Biochemist: The target is large ribosomal subunit protein bL21: MFAVIKAGGKQYKVDRNSVIKVEKIDGELGSKIQFDQILMIGEYSKPSFIGTPIVKGAIVTAEITNQLKDNKIIAFKKKRRKNYRRKAGHRQELTELKILDITKQ

The starting nanobody is: QLQLVESGGGLVQAGGSMRLSCAASGSGSTFWQGWHRQAPGKQRELVAAIRDEITYYDDSVKGRFTISRDNTKNTVYLQMNSLKVEDTAVYYCARWVEEGILMEMYWGQGTQVTVSS

Folding the sequences together gives this model.
């Protein structure tokens, strides 16, 4: 079972036990948080629910596993070879999450 | 990067048929793709979706609409049969594209389908 969650302005496809890094969410390590803005939920072999925009009754529970700073990444999608230069930027604060559960009522 | 262009909409009488096309240009690893519609004063709703050989249909269109694709043309189709006045809407194609764990949804500009009695 997978879900597509919206976090920090981005959309992430996650499974149970997925580890992702998102825009900082305040909380202590080990804290549990819930996502209720679920854009899609289903199984890889068949669709179950596709949100328009949100899947009603879907919840993803995650645990904060780290609070960290990371270098800002400037991605030049398919044009890396010509415009490959680093932009100076501030280190971005990120929260590492482990997906504990994906439920649909 | 990915551009979606719908075509095939127009005016049709109830009971008639119409085929919508959605041509994609650009690249990306496609997850689900399909069709949504928005009737005047209503929310946009999912109509049909396809991934590999797996299809999904809203209950209101099952047995009347068929989604299909042509990978050589990077095009997805919606065959609409036995059309009803309540099928009148702007139809949007949409595609979820994967990039690692990130997902992004792309929309076409929409094509009007009008079903007259």
């Amino acid at each position: 079972m997978f879900a597509v969650i919206k976090a920090g302005g981005k959309q992430y496809k996650v499974d149970r036990n997925s580890v992702i890094k998102v825009e900082k969410i305040d909380g202590e390590l080990g804290s549990k948080i819930q996502f209720d803005q679920i854009l899609m939920i289903g199984e890889y072999s068949k669709p179950s629910f596709i949100g328009t925009p949100i899947v009603k009754g879907a919840i993803v529970t995650a645990e904060i596993t780290n609070q960290l700073k990371d270098n800002k990444i400037i991605a030049f999608k398919k044009k890396r070879r010509k415009n490959y230069r680093r932009k100076a930027g501030h280190r971005q604060e990120l929260t590492e999450l482990k997906i504990l559960d994906i439920t649909k009522q | 990067q990915l551009q979606l262009v719908e075509s095939g909409g127009g005016l049709v009488q109830a009971g008639g048929s119409m085929r919508l096309s959605c041509a994609a240009s650009g690249s990306g690893s496609t997850f689900w793709q399909g069709w949504h519609r928005q009737a005047p004063g209503k929310q946009r709703e999912l109509v049909a979706a396809i991934r590999d050989e797996i299809t999904y249909y809203d209950d209101s269109v099952k047995g009347r609409f068929t989604i299909s694709r042509d990978n050589t043309k990077n095009t997805v189709y919606l065959q609409m049969n036995s059309l009803k006045v309540e099928d009148t809407a702007v139809y949007y194609c949409a595609r979820w594209v994967e990039e690692g764990i990130l997902m992004e949804m792309y929309w076409g500009q929409g094509t009007q389908v009008t079903v007259s009695s």

Structural biologist: All structures and binding changes here are computed predictions, not measurements.

Biochemist: Numbering each chain sequentially, what does I101P in the binder's CDR3 do?

Structural biologist: Predicted affinity is about unchanged, so the start remains our working design. Proline gives up contact with target Y12 and I20 but keeps the backbone hydrogen bond to target K13, suggesting that isoleucine's side chain contributes little.

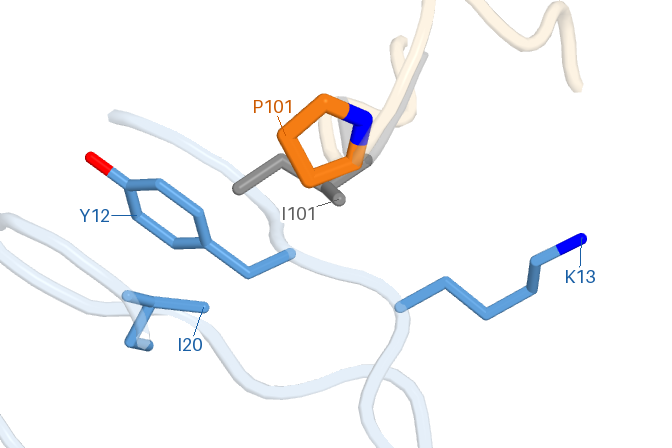
I101P beside target Y12, K13 and I20, with the old side chain gray, the new one orange and target residues blue. Here and below, any dashes link polar atoms that lie close in one sampled model; a bond that most other predictions lack is treated as absent in the text.

Biochemist: What about F31V in CDR1?

Structural biologist: The predicted effect is strongly negative. Phenylalanine rests against target F2, K13 and M40, and valine is probably too short to cover them, though the variant cannot be placed reliably.

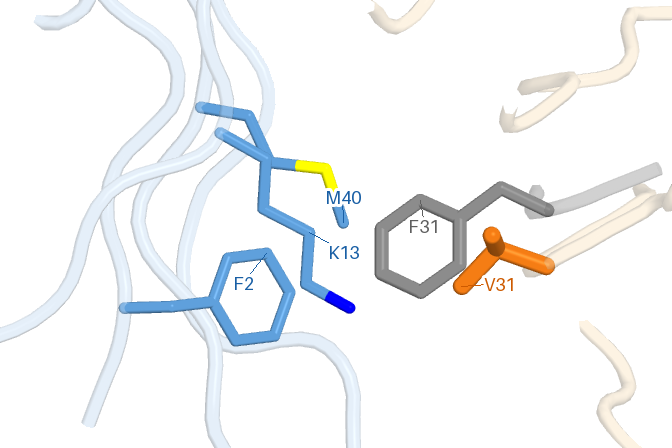
F31V with target F2, K13 and M40.

Biochemist: And M103L in CDR3?

Structural biologist: Predicted affinity decreases. Methionine lies against target V4, Q11 and K13, with a backbone hydrogen bond to Q11. The new pose is uncertain, but branched leucine may fit less well than a flexible, unbranched chain.

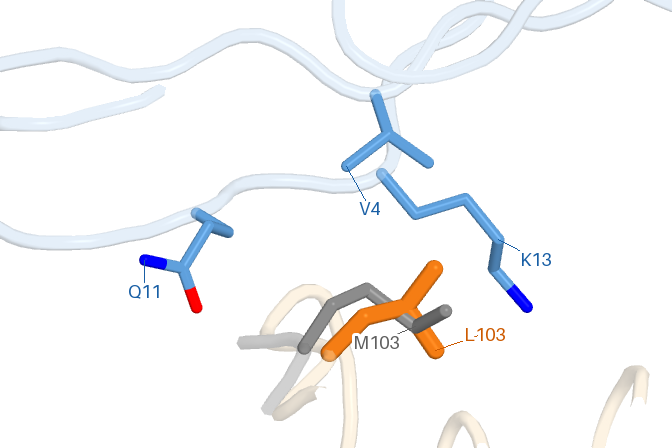
M103L with target V4, Q11 and K13.

Biochemist: How does R51Y/W96Y, in CDR2 and CDR3, fare?

Structural biologist: It is predicted to bind worse, with no dependable pose. Binder R51 hydrogen-bonds to the backbone of target Y44, while binder W96 covers the hydrophobic target residues V4, L39 and M40. Either change could be responsible.

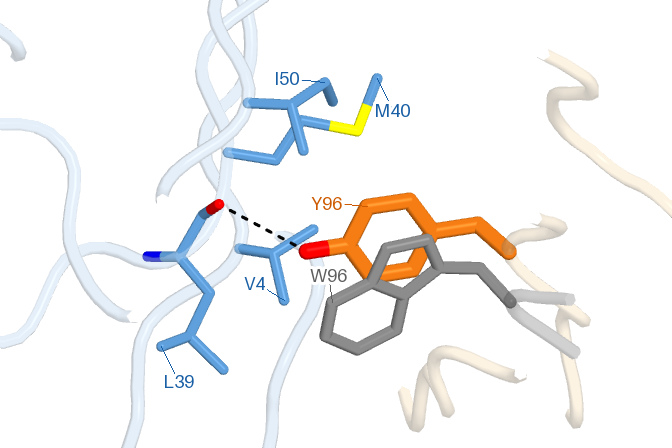
W96Y with target V4, L39, M40 and I50.

Biochemist: What happens with M103S?

Structural biologist: Predicted affinity decreases sharply. The binding geometry is unresolved, but small, polar serine presumably cannot replace methionine's contact with target V4, Q11 and K13.

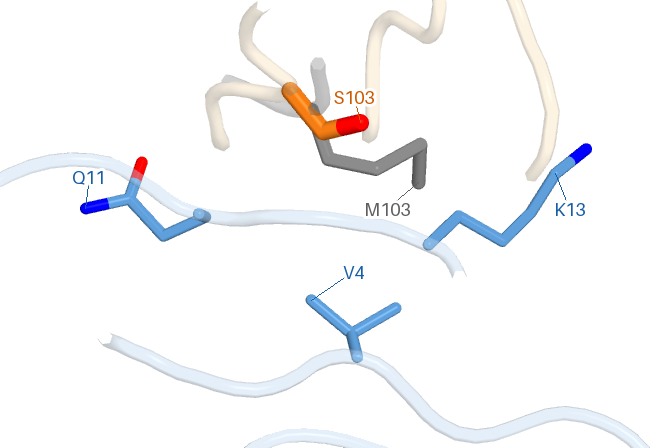
M103S laid onto the earlier design's pose, with target V4, Q11 and K13.

Biochemist: And I54H in CDR2?

Structural biologist: The predicted effect is neutral, so isoleucine stays. It touches the target loop at S45, K46 and P47, whereas histidine contacts only S45 and hydrogen-bonds to its backbone. That bond may offset the lost packing.

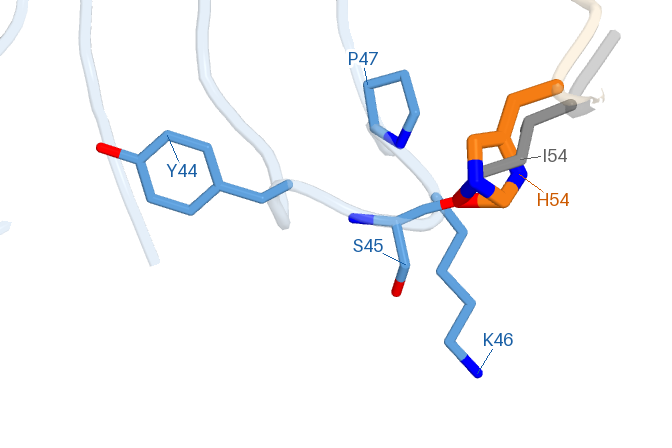
I54H with target Y44, S45, K46 and P47.

Biochemist: What about T55Y/L102N, in CDR2 and CDR3?

Structural biologist: The modelled interface deteriorates greatly, leaving no trustworthy pose. Binder T55 only grazes target P47, while binder L102 sits against target K10 and Y12. Polar asparagine may spoil that packing, but the added bulk at 55 could also hurt.

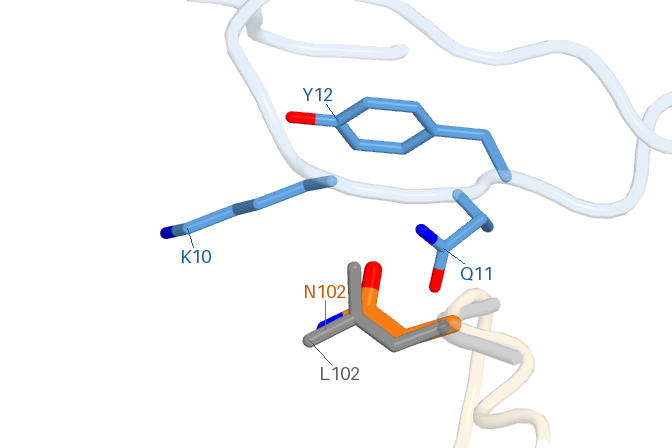
L102N with target K10, Q11 and Y12.

Biochemist: And R51H/L102P?

Structural biologist: The predicted effect is negative, and the placement is doubtful. Histidine may not reach the backbone of target Y44, and proline may distort CDR3 beside target K10 and Y12. Their effects cannot be separated.

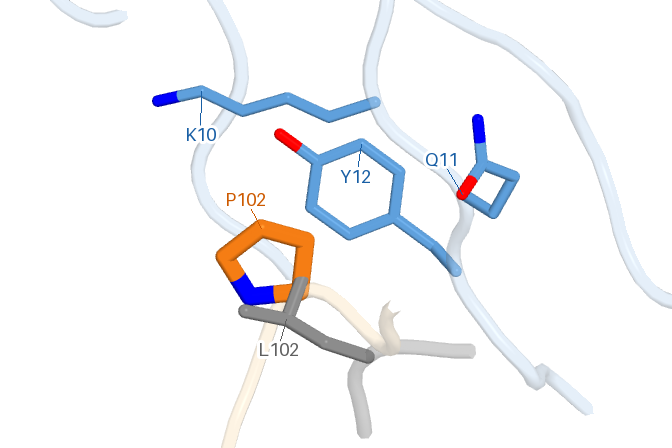
L102P with target K10, Q11 and Y12.

Biochemist: How does A49M/W96V compare?

Structural biologist: It is predicted to bind far worse, without a reliable pose. Valine probably cannot span target V4, L39 and M40 as tryptophan does. However, methionine could also crowd the spot where A49, in the binder's CDR2, just brushes target I50.

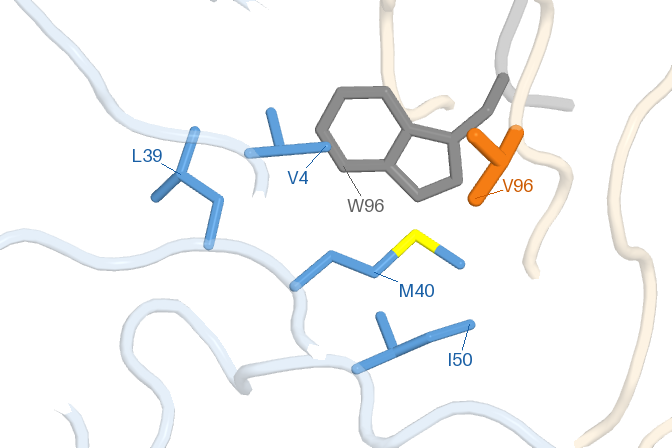
W96V with target V4, L39, M40 and I50.

Biochemist: What does A49I/E104Y do?

Structural biologist: Predicted affinity holds roughly steady, and neither change is kept. Isoleucine reaches target P47, while binder position 104 in CDR3 only skims target Q11 with either side chain. Binder M103 loses its packing against Q11, perhaps cancelling any gain.

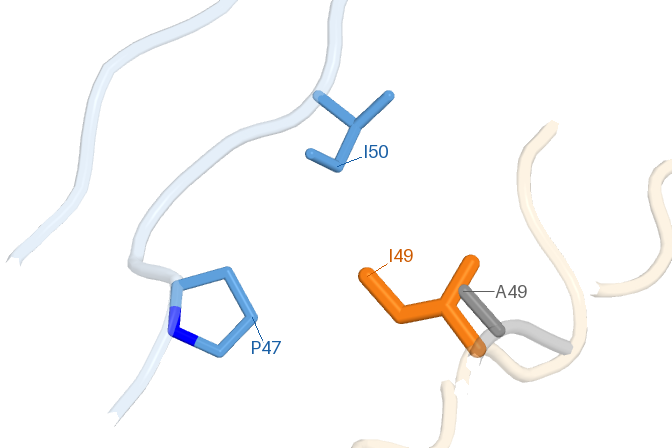
A49I with target P47 and I50.

Biochemist: And W32Y in CDR1?

Structural biologist: The modelled interface improves, and this becomes the working design. Tyrosine keeps tryptophan's contacts with target M40 and I50 and trades P47 for S48, hydrogen-bonding to both its backbone and side chain. The hydroxyl seems to suit this loop's polar groups. Binder R51 also gains a hydrogen bond to the backbone of target E43.

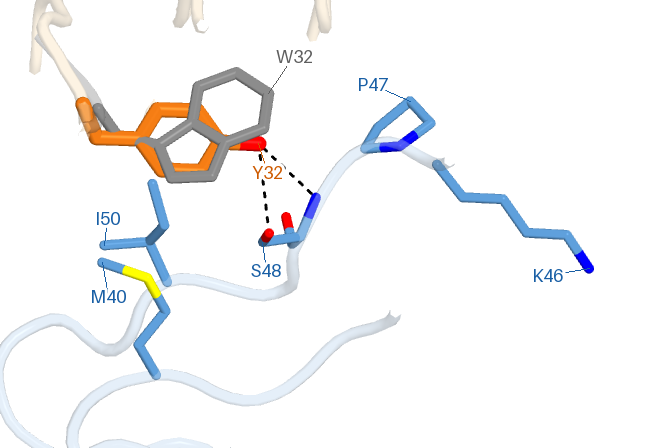
W32Y with target M40, K46, P47, S48 and I50.

Biochemist: What about Y56E in CDR2?

Structural biologist: Predicted affinity decreases, so the variant is set aside. Glutamate keeps tyrosine's contact with target P47 and hydrogen-bonds to the backbone and side chain of target S48. But binder Y32 loses its packing and backbone bond there, and binder R51 loses its bond to target Y44. Glutamate may be competing with Y32 for the same serine.

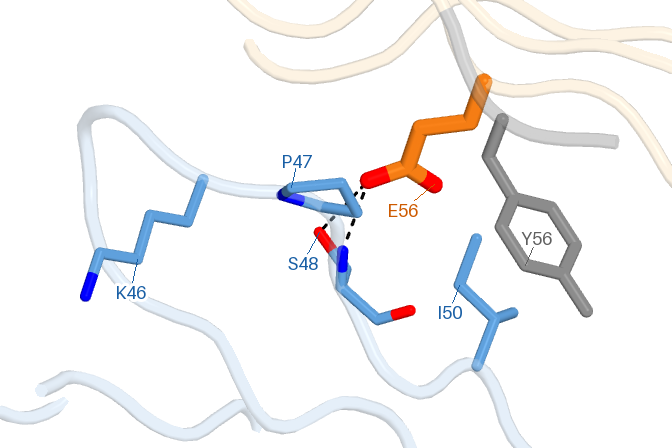
Y56E with target K46, P47, S48 and I50.

Biochemist: And Y56E/I101Y?

Structural biologist: The predicted effect is positive, and both changes enter the working design. Binder Y101 retains isoleucine's contacts with target Y12, K13 and I20 and adds a hydrogen bond to the backbone of target K21. Binder E56 again bonds to target S48, and binder W96 gains a bond to target Q11. Since Y56E alone is unfavorable, the gain points to I101Y, probably through its longer reach and hydroxyl.

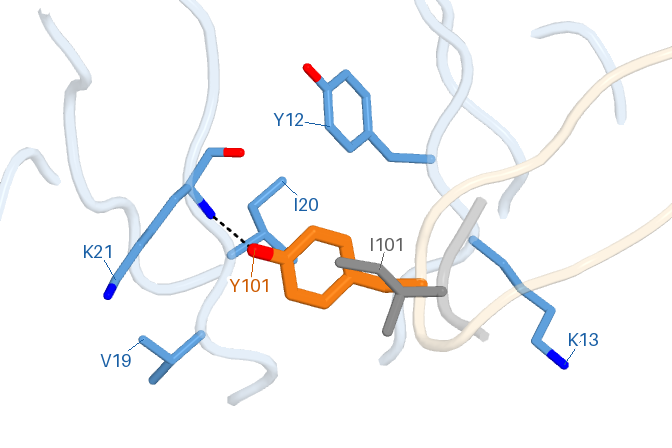
I101Y with target Y12, K13, V19, I20 and K21.

Biochemist: What happens with E56L?

Structural biologist: Predicted affinity increases, and leucine is carried forward. It exchanges glutamate's hydrogen bonds for packing against target P47, S48 and I50. Binder Y32 again bonds to both the backbone and side chain of S48, and binder F31 reaches target Y44, although the bonds to target E43 and from binder W96 to target Q11 disappear. Leucine apparently suits the nonpolar surface while leaving the serine to Y32.

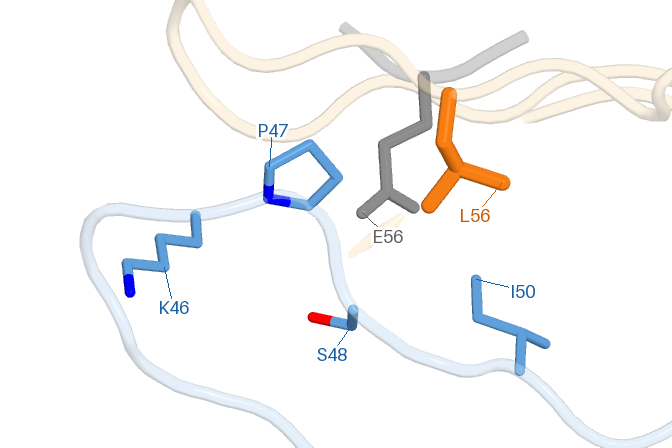
E56L with target K46, P47, S48 and I50.

Biochemist: How does Y32T fare?

Structural biologist: The modelled interface deteriorates markedly, so tyrosine stays. Threonine still touches target M40 but loses I50 and every interaction with S48. Its hydroxyl presumably cannot reach the loop without the ring's length.

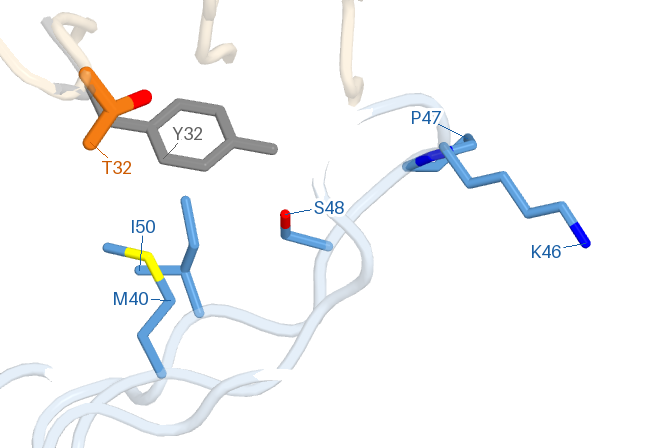
Y32T with target M40, K46, P47, S48 and I50.

Biochemist: And F31D?

Structural biologist: This variant is predicted to bind far worse. Phenylalanine contacts target F2, K13, M40 and Y44, whereas aspartate scarcely reaches K13, and binder Y32 also loses hold of target S48. A short, charged group seems ill suited to this largely hydrophobic patch, despite the nearby lysine.

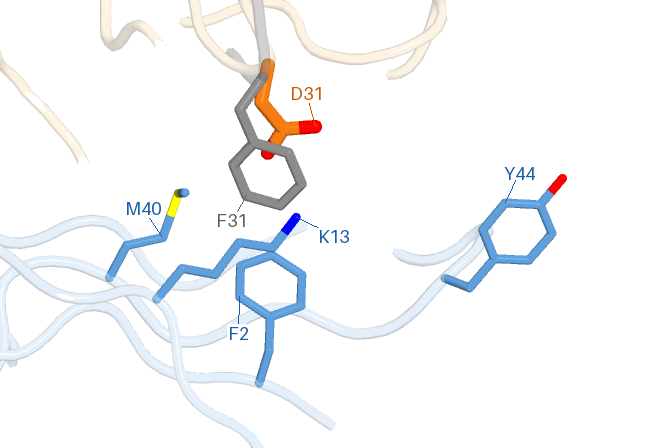
F31D with target F2, K13, M40 and Y44.

Biochemist: What about M103Y?

Structural biologist: Predicted affinity decreases steeply. No credible pose emerges, but the rigid ring may be too bulky for methionine's place among target V4, Q11 and K13. Together with leucine and serine, this suggests that shape matters here as well as hydrophobicity.

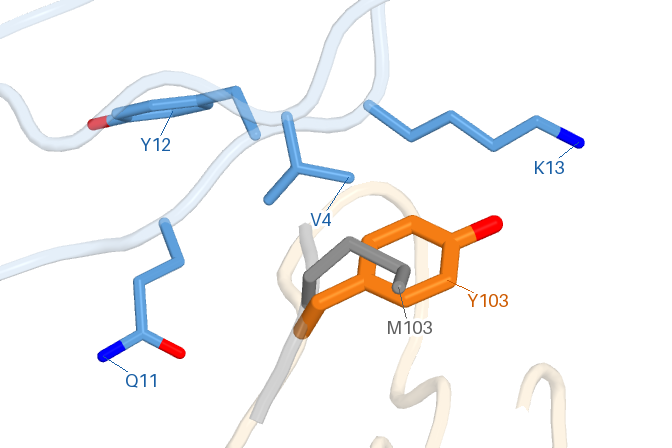
M103Y with target V4, Q11, Y12 and K13.

Biochemist: Which design comes out best overall?

Structural biologist: The one carrying W32Y/Y56L/I101Y, which has a confidently modelled interface and is predicted to bind far better than the start: QLQLVESGGGLVQAGGSMRLSCAASGSGSTFYQGWHRQAPGKQRELVAAIRDEITLYDDSVKGRFTISRDNTKNTVYLQMNSLKVEDTAVYYCARWVEEGYLMEMYWGQGTQVTVSS

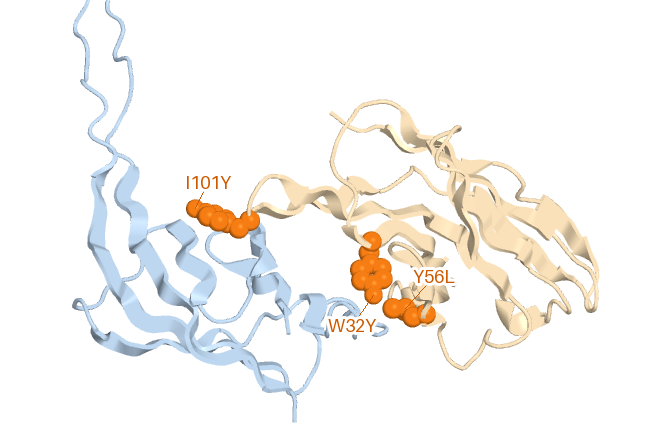
The final complex, with the target pale blue, the binder pale orange and side chains that differ from the start as orange spheres.

Biochemist: So what does this target want from a binder?

Structural biologist: The predictions favor hydrophobic cover for its strands: binder F31 over target F2 and M40, binder W96 over target V4, L39 and M40, and flexible binder M103 beside target V4 and Q11. CDR3 makes backbone hydrogen bonds with target Q11 and K13, and a tyrosine at binder 101 adds one to target K21. Binder L102 lies against target K10 and Y12, and binder E98 forms a salt bridge with target K13.

At the target's loop, they favor a tyrosine at binder 32 bonding to target S48, a nonpolar leucine at binder 56 alongside, and binder R51 bonding to the loop backbone. The case for binder R51, W96 and L102 is less certain because they change only in pairs, and E98 is never varied.

In the binder, the predictions argue against small or charged residues at 31, a short side chain at 32, a rival for target S48 at 56, and branched, small polar or aromatic replacements for M103.